# Substitutions in a nanobody against a helix-hairpin-helix protein

Our target was a bacterial helix-hairpin-helix domain-containing protein.

Target sequence: MKWAWAWVLGCVLMGSGRSDAASSRTQYVGVVNLNEASAAELDLLPGVGEKAAQRILEHRKKRPFGRVEELVRVKGFGKKKFLKLRAHLALSGPTTLKQEKVPAPQPPGREGNVTNP

Starting nanobody, numbered sequentially rather than by an antibody scheme: QVQLQESGGGLVQAGGSLRLSCAASGGTFSSDDMAWFRQAPGKAREFAAGIDPDGDSTDYEDSVKGRFTISRDNAKNTMYLQMNSLKPEDTAVYYCAAGIFIFDEDGNLLTIADYWGKGTQVTVSS

The two are predicted to dock like this:
């Protein structure tokens, strides 16, 4: 309990474009193989851009990842970022990660639209 | 080969103090977390204190907070545990560990240490 990470950061983007109801959100599905994924595939991870992806490639050239937690040894990847990415990391198997925009479904309770063509 | 060697354990009266050292050899630990775990007789090995690679963030198990102080000297490749106000409940084998120590939101350790020392006995008599 004492070492549990508390999320306090990451709300900087709430200032504009308010993520109110009915907004779309980016959903991430699948995993990346840290030892085999291309820079483009790594770039799909949330919060990972081209420079961070290149640092992963440089790291694994020196020593392949033996555990996904070793990502925190790569510059720019702290423990909080690792926890956000954890579900999308793998060391074996194909890279399957995809980004999807998933709008929140609205109830069709305003069926008055249905009465008009 | 990376090796960790603990020293400074022994027998001490309740209320006393000990300073443990953990010297690392065969590699550098400047990018590793380091920690002390302890195992009391008949109990599982448990986290006691941890310190990040730069020494800027420390964490302690509740029962030792305020009495134990973890520190590290990366130039000497050595970690320390200053243990003050010792209690009989602190009796345990103390293990130095290095690696990546990540806890989930419930406080469970998600990782296993990459390296362990052989342990040093601390015995606190009443």
């Amino acid at each position: 309990m004492k070492w549990a990470w508390a999320w306090v950061l990451g709300c900087v983007l709430m200032g504009s474009g308010r993520s109110d109801a009915a907004s779309s959100r980016t959903q991430y599905v699948g995993v990346v193989n840290l030892n085999e994924a291309s820079a483009a595939e790594l770039d799909l991870l949330p919060g990972v851009g081209e420079k961070a992806a290149q640092r992963i490639l440089e790291h694994r050239k020196k020593r392949p990842f033996g555990r996904v937690e070793e990502l925190v040894r790569v510059k720019g990847f702290g423990k909080k970022k690792f926890l956000k990415l954890r579900a999308h990391l793998a060391l074996s198997g194909p890279t399957t990660l995809k980004q999807e925009k998933v709008p929140a479904p609205q109830p069709p309770g305003r069926e008055g639209n249905v009465t008009n063509p | 080969q990376v090796q960790l060697q603990e020293s400074g354990g022994g027998l001490v009266q309740a209320g006393g103090s000990l300073r443990l050292s953990c010297a690392a050899s065969g590699g550098t630990f400047s990018s590793d977390d380091m920690a002390w775990f302890r195992q009391a007789p008949g109990k599982a090995r448990e986290f006691a204190a941890g310190i990040d690679p730069d020494g800027d963030s420390t964490d302690y198990e509740d029962s030792v907070k305020g009495r134990f102080t973890i520190s590290r000297d990366n130039a000497k490749n050595t970690m320390y545990l200053q243990m003050n106000s010792l209690k009989p409940e602190d009796t345990a084998v103390y293990y130095c560990a290095a690696g990546i120590f990540i806890f989930d939101e419930d406080g469970n350790l998600l990782t296993i240490a990459d390296y362990w020392g052989k342990g040093t006995q601390v015995t606190v008599s009443s």

Every structure and binding outcome here was predicted by computer, and none was measured.

## Design 1: Position 101

We began in the binder's third complementarity-determining loop, CDR3, with F to R at position 101. Predicted affinity fell sharply. F101 had made a backbone hydrogen bond to the target's K79, and with arginine there, the binder could not be placed reliably. The ring may have held that backbone in position, and a positive charge may have been unwelcome near a lysine. The starting nanobody remained our template, the best design so far.

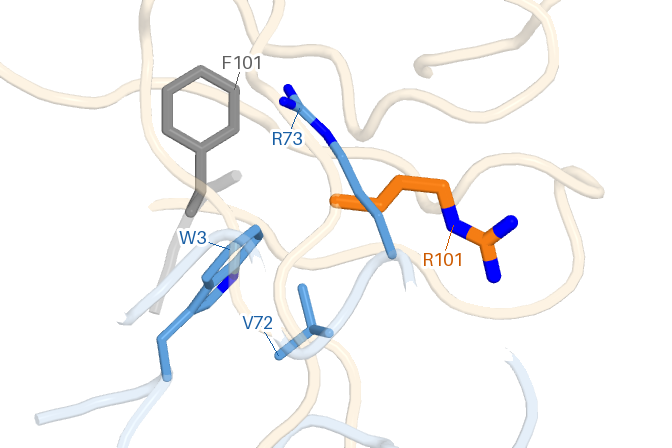
F to R at position 101, laid onto the template's pose, with the old side chain gray, the new one orange and target W3, V72 and R73 blue. Only one of the repeated predictions is pictured each time, with dashes for its possible hydrogen bonds; the text goes by what most predictions agree on, which may be fewer bonds.

## Design 2: Positions 99 and 103

Next came two CDR3 substitutions, G to Q at position 99 and F to M at position 103. The design ranked far worse and was dropped. G99 had only grazed the target's R73, and F103 its L83, yet no dependable binding mode remained. Such light contacts did not explain the loss or tell us which substitution caused it.

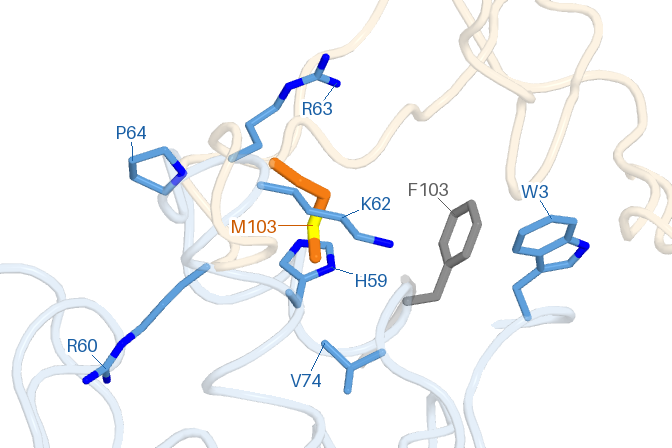
F to M at position 103, overlaid on the template's pose, with target residues including W3, R60 and R63.

## Design 3: Positions 100 and 114

Still in CDR3, I to Y at position 100 was paired with D to G at position 114. The modelled interaction became much weaker. I100 had rested against the target's helical residues E69, E70, V72 and R73, while D114 had formed salt bridges with its R67 and R73. Now the pose was uncertain. Tyrosine may have crowded the helix, and glycine had no charge to offer the arginines. Neither was kept.

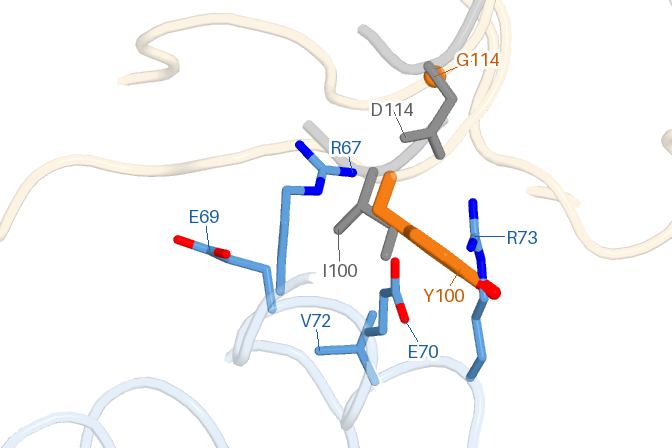
I to Y at position 100 and D to G at position 114, on the template's pose beside target R67, E69, E70, V72 and R73.

## Design 4: Position 107

With G to P at position 107, predicted affinity decreased greatly, and the template stood. Notice that this CDR3 glycine had no lasting contact with the target, and still the binder lost its defined placement. Glycine allows backbone angles that proline forbids, so the substitution plausibly distorted the loop.

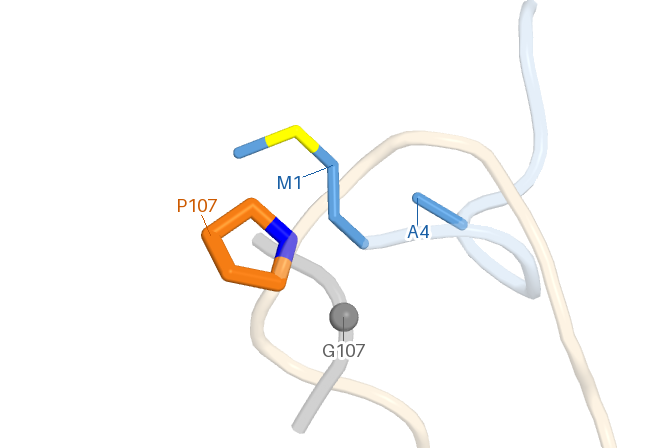
G to P at position 107, superimposed on the template's pose, with target M1 and A4.

## Design 5: Positions 106 and 110

This design combined D to A at position 106 with L to I at position 110, both in CDR3. It ranked better and became the template. Position 106 had no persistent target contact before or after. L110 had leaned on the target's R86, whereas I110 brushed its E69, L83 and R86 in a shifted pose. Isoleucine's branching or the lost charge may have reseated the loop, but we could not separate the two.

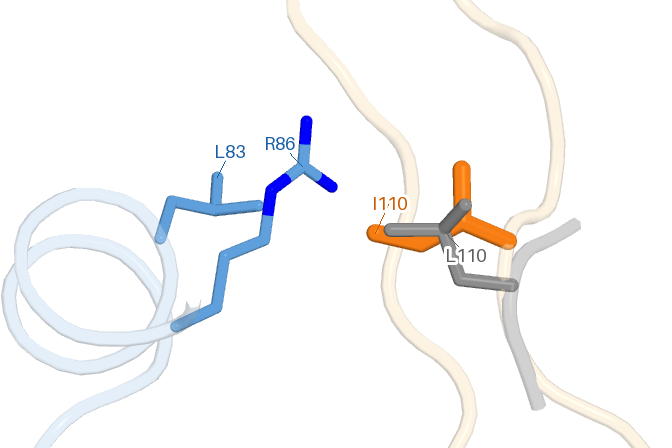
L to I at position 110, with target L83 and R86.

## Design 6: Positions 31 and 99

S to A at position 31, in CDR1, came with G to S at position 99. Together they greatly weakened the modelled interaction and were discarded. Both original residues had lightly touched the target's R73, and the variant found no clear pose. Losing a hydroxyl at 31 or adding a side chain at 99 could have disturbed the fit around that arginine.

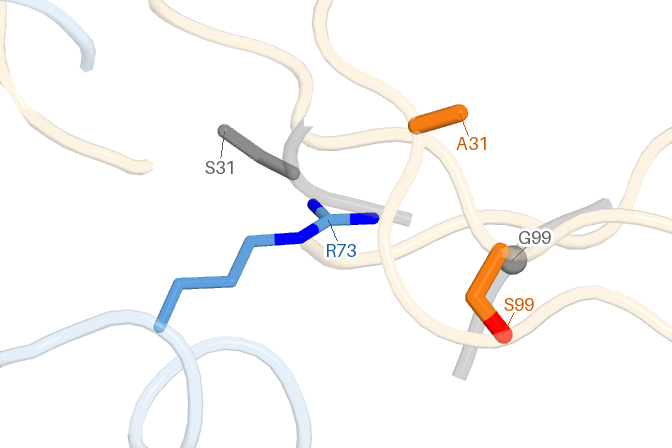
G to S at position 99 and S to A at position 31, on the template's pose near target R73.

## Design 7: Position 99

Then G to Q at position 99 returned on its own. It ranked far below the template, which we kept. Glycine's glancing contact with the target's R73 gave way to an unresolved complex. This time the substitution was isolated, suggesting that the base of CDR3 needed glycine's small size or its backbone freedom.

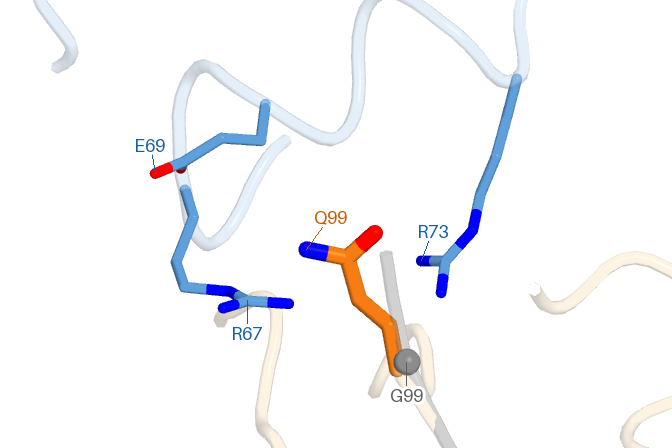
G to Q at position 99, laid onto the template's pose, with target R67, E69 and R73.

## Design 8: Positions 100 and 112

Here CDR3 received I to W at position 100 and I to D at position 112. Predicted affinity dropped steeply, so neither went forward. I100 had nestled against the target helix around V72, and I112 had made a backbone hydrogen bond to the target's R67. Afterwards, no placement was convincing. Tryptophan may have fitted the helix poorly, although this pair alone could not establish that.

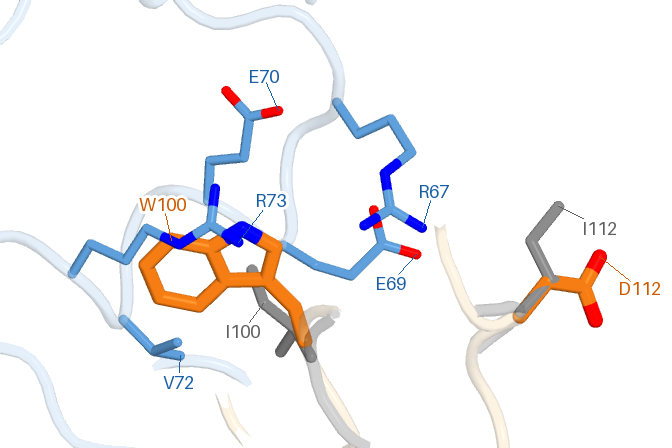
I to W at position 100 and I to D at position 112, on the template's pose with target R67, E69, E70, V72 and R73.

## Design 9: Position 101

What about F to W at position 101? The modelled interaction got far weaker, and F101 stayed. Its backbone hydrogen bond to the target's K79 could no longer be assigned, because the pose was unreliable. Since arginine had also failed, the loop seemed to depend on phenylalanine's particular shape, beyond simply having an uncharged ring.

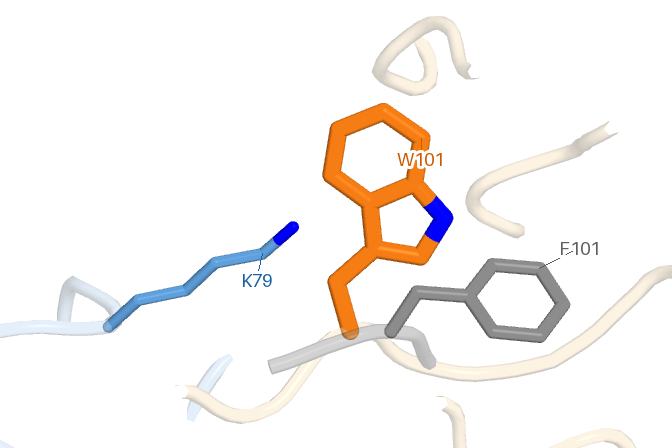
F to W at position 101, overlaid on the template's pose beside target K79.

## Design 10: Position 102

One residue along, we had I to L at position 102. This ranked much worse and was rejected. I102 had packed against the target's E69, K79, F82 and L83, a partly hydrophobic patch, but the leucine variant had no settled binding mode. The two side chains are isomers, so the likely issue was shape: isoleucine branches closer to the backbone.

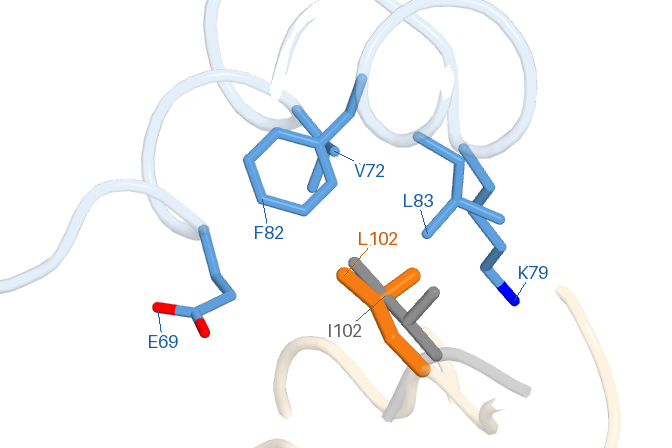
I to L at position 102, with target E69, V72, K79, F82 and L83.

## Design 11: Positions 102 and 107

I to L at position 102 appeared again, with G to N at position 107. Predicted affinity was far below the template's, and both were left behind. I102's packing near the target's F82 and L83 gave way to an uncertain pose, while G107 had held no regular contact to lose. Leucine had already failed alone, so we learned only that asparagine did not rescue it.

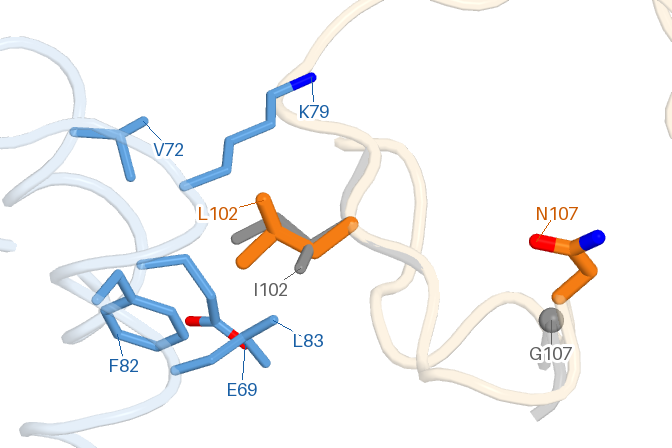
I to L at position 102 and G to N at position 107, on the template's pose with target E69, V72, K79, F82 and L83.

## Design 12: Positions 32 and 102

D to N at position 32, in CDR1, accompanied I to L at position 102. The modelled interaction weakened severely, leaving the template unchanged. D32 had formed a salt bridge with the target's R73, which a neutral amide cannot reproduce, and I102 had covered the target's F82 patch. No trustworthy pose emerged, but leucine alone could have accounted for that.

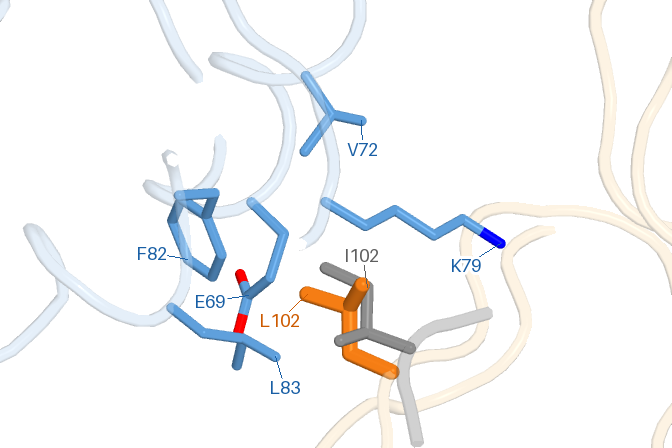
I to L at position 102, beside target E69, V72, K79, F82 and L83.

## Design 13: Position 114

Near the end of CDR3 came D to E at position 114. Predicted affinity increased, and E114 entered the template. Aspartate had bridged to both R67 and R73 on the target. Glutamate, one methylene longer, kept only the R73 bridge and sat near the like charge of the target's E70.

Elsewhere, the binder's I112 gained packing against target R67, and its I102 lost packing against target E69. The extra reach may have let the loop settle more comfortably, but these mixed changes did not clearly explain the gain.

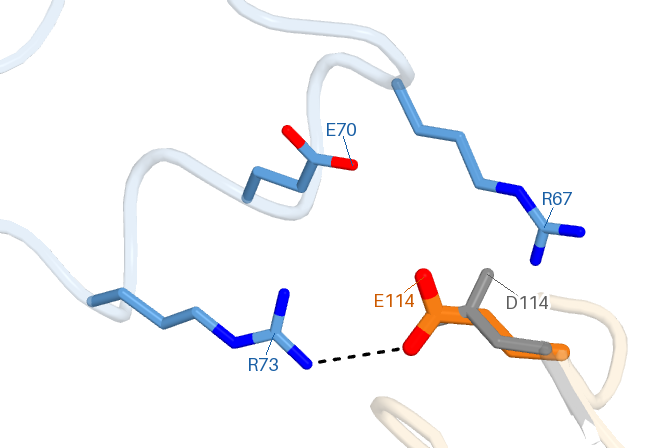
D to E at position 114, with target R67, E70 and R73.

## Design 14: Positions 101 and 106

F to G at position 101 was combined with A to D at position 106. The pair ranked far worse and was set aside. F101 had bonded through the backbone to the target's K79, A106 had made no stable contact, and the variant could not be positioned with confidence. Aspartate at 106 had been compatible with the starting pose, so suspicion fell on glycine, which may have loosened the loop.

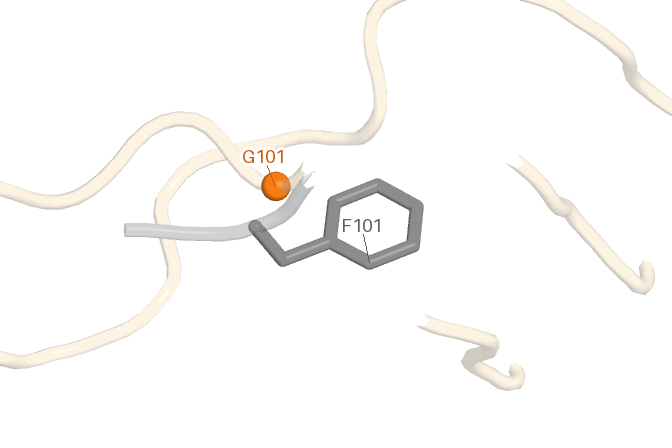
F to G at position 101, laid onto the template's pose, with no target residue near enough to draw.

## Design 15: Positions 59 and 112

D to H at position 59, in CDR2, came with I to D at position 112. The modelled interaction grew stronger, and both joined the template. Position 59 made no sustained target contact in either form. D112 lost isoleucine's packing against the target's R67 but kept the backbone hydrogen bond, and the binder's A113 gained a backbone hydrogen bond to the same arginine.

An acidic residue plausibly suited that positive neighbourhood, though H59 may have contributed indirectly. In hindsight, tryptophan looked the likelier problem in design 8, albeit on a different template.

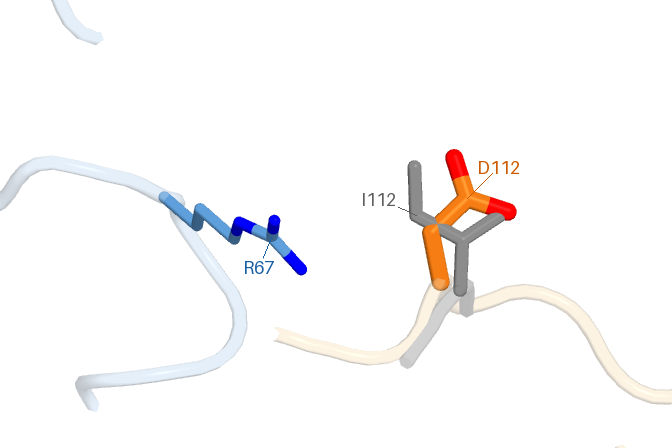
I to D at position 112, with target R67.

## Design 16: Positions 99 and 100

With G to D at position 99 and I to L at position 100, predicted affinity decreased sharply, and the template held. G99 had skimmed the target's R73 while I100 lay along the same helix, and now the binder's placement was unclear. Crowding at 99 would fit the earlier results, but altered branching at 100 could also have mattered.

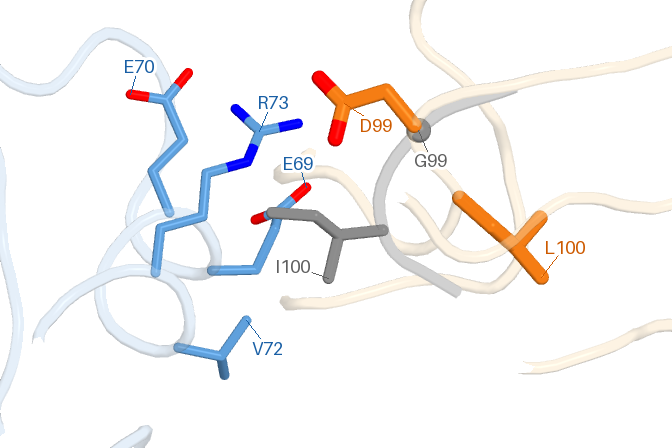
I to L at position 100 and G to D at position 99, on the template's pose with target E69, E70, V72 and R73.

## Design 17: Positions 99 and 102

G to S at position 99 met I to L at position 102. This design ranked much worse and was not retained. G99's light touch on the target's R73 and I102's packing against its K79, F82 and L83 gave way to a poorly defined complex. Because leucine had failed by itself, serine's share remained unknown.

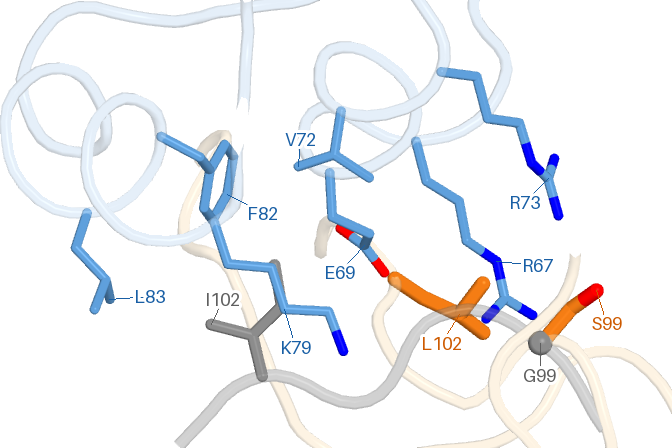
I to L at position 102 and G to S at position 99, on the template's pose with target residues including R73, K79, F82 and L83.

## Design 18: Positions 104 and 111

In CDR3, D to W at position 104 was paired with T to I at position 111. The modelled interaction became far weaker, so neither was adopted. D104 had just reached the target's L83, and T111 had sat against its E69. The variant had no credible pose. Tryptophan may have been too bulky, or isoleucine a poorer neighbour for glutamate than polar threonine.

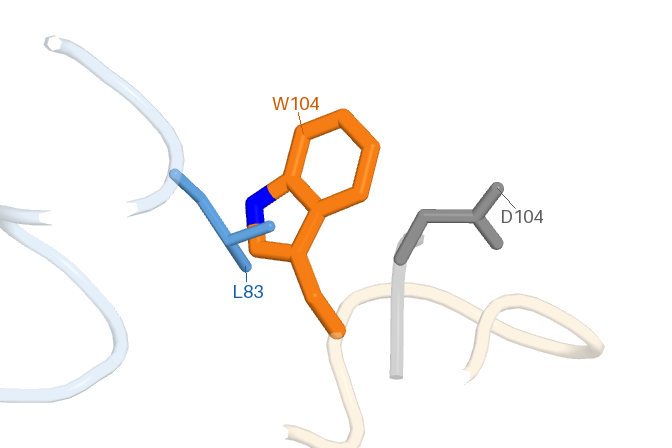
D to W at position 104, superimposed on the template's pose beside target L83.

## What this target wanted from a binder

The best was design 15, which ranked far better than the start, with a predicted interface of moderate confidence. It carried D to H at position 59, D to A at position 106, L to I at position 110, I to D at position 112 and D to E at position 114.

Final sequence: QVQLQESGGGLVQAGGSLRLSCAASGGTFSSDDMAWFRQAPGKAREFAAGIDPDGDSTHYEDSVKGRFTISRDNAKNTMYLQMNSLKPEDTAVYYCAAGIFIFDEAGNLITDAEYWGKGTQVTVSS

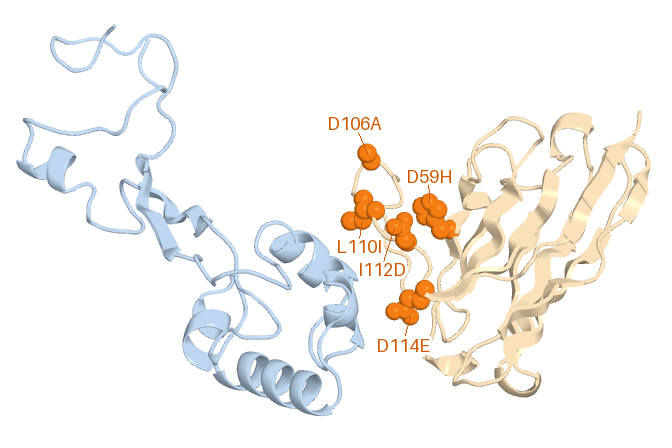
The whole final complex, with the target pale blue, the binder pale orange and side chains that differ from the start as orange spheres.

So what did the predictions favor? First, a precisely shaped hydrophobic stretch in CDR3. The binder's I100 lay against target E69, E70, V72 and R73, its F101 made a backbone hydrogen bond to target K79, and its I102 fitted against target K79, F82 and L83. Single substitutions supported phenylalanine at 101 and isoleucine at 102, whereas position 100 was never changed alone. The binder's I110 and T111 added packing against target R86 and E69, respectively.

Second, they favored designs with acidic side chains around the target's basic ones. The binder's D32 and E114 paired with target R73, and its D33 with target K79, while D112 and A113 held target R67 through backbone hydrogen bonds. Of the retained substitutions, only glutamate at 114 improved the prediction in isolation.

Finally, they favored keeping the binder's glycines at 99 and 107. The things to avoid were a side chain at 99, proline at 107 and, more tentatively, a large ring at 100 or the hydrophobic pair at 104 and 111. Even substitutions that looked conservative, tryptophan at 101 and leucine at 102, cost a great deal of predicted affinity.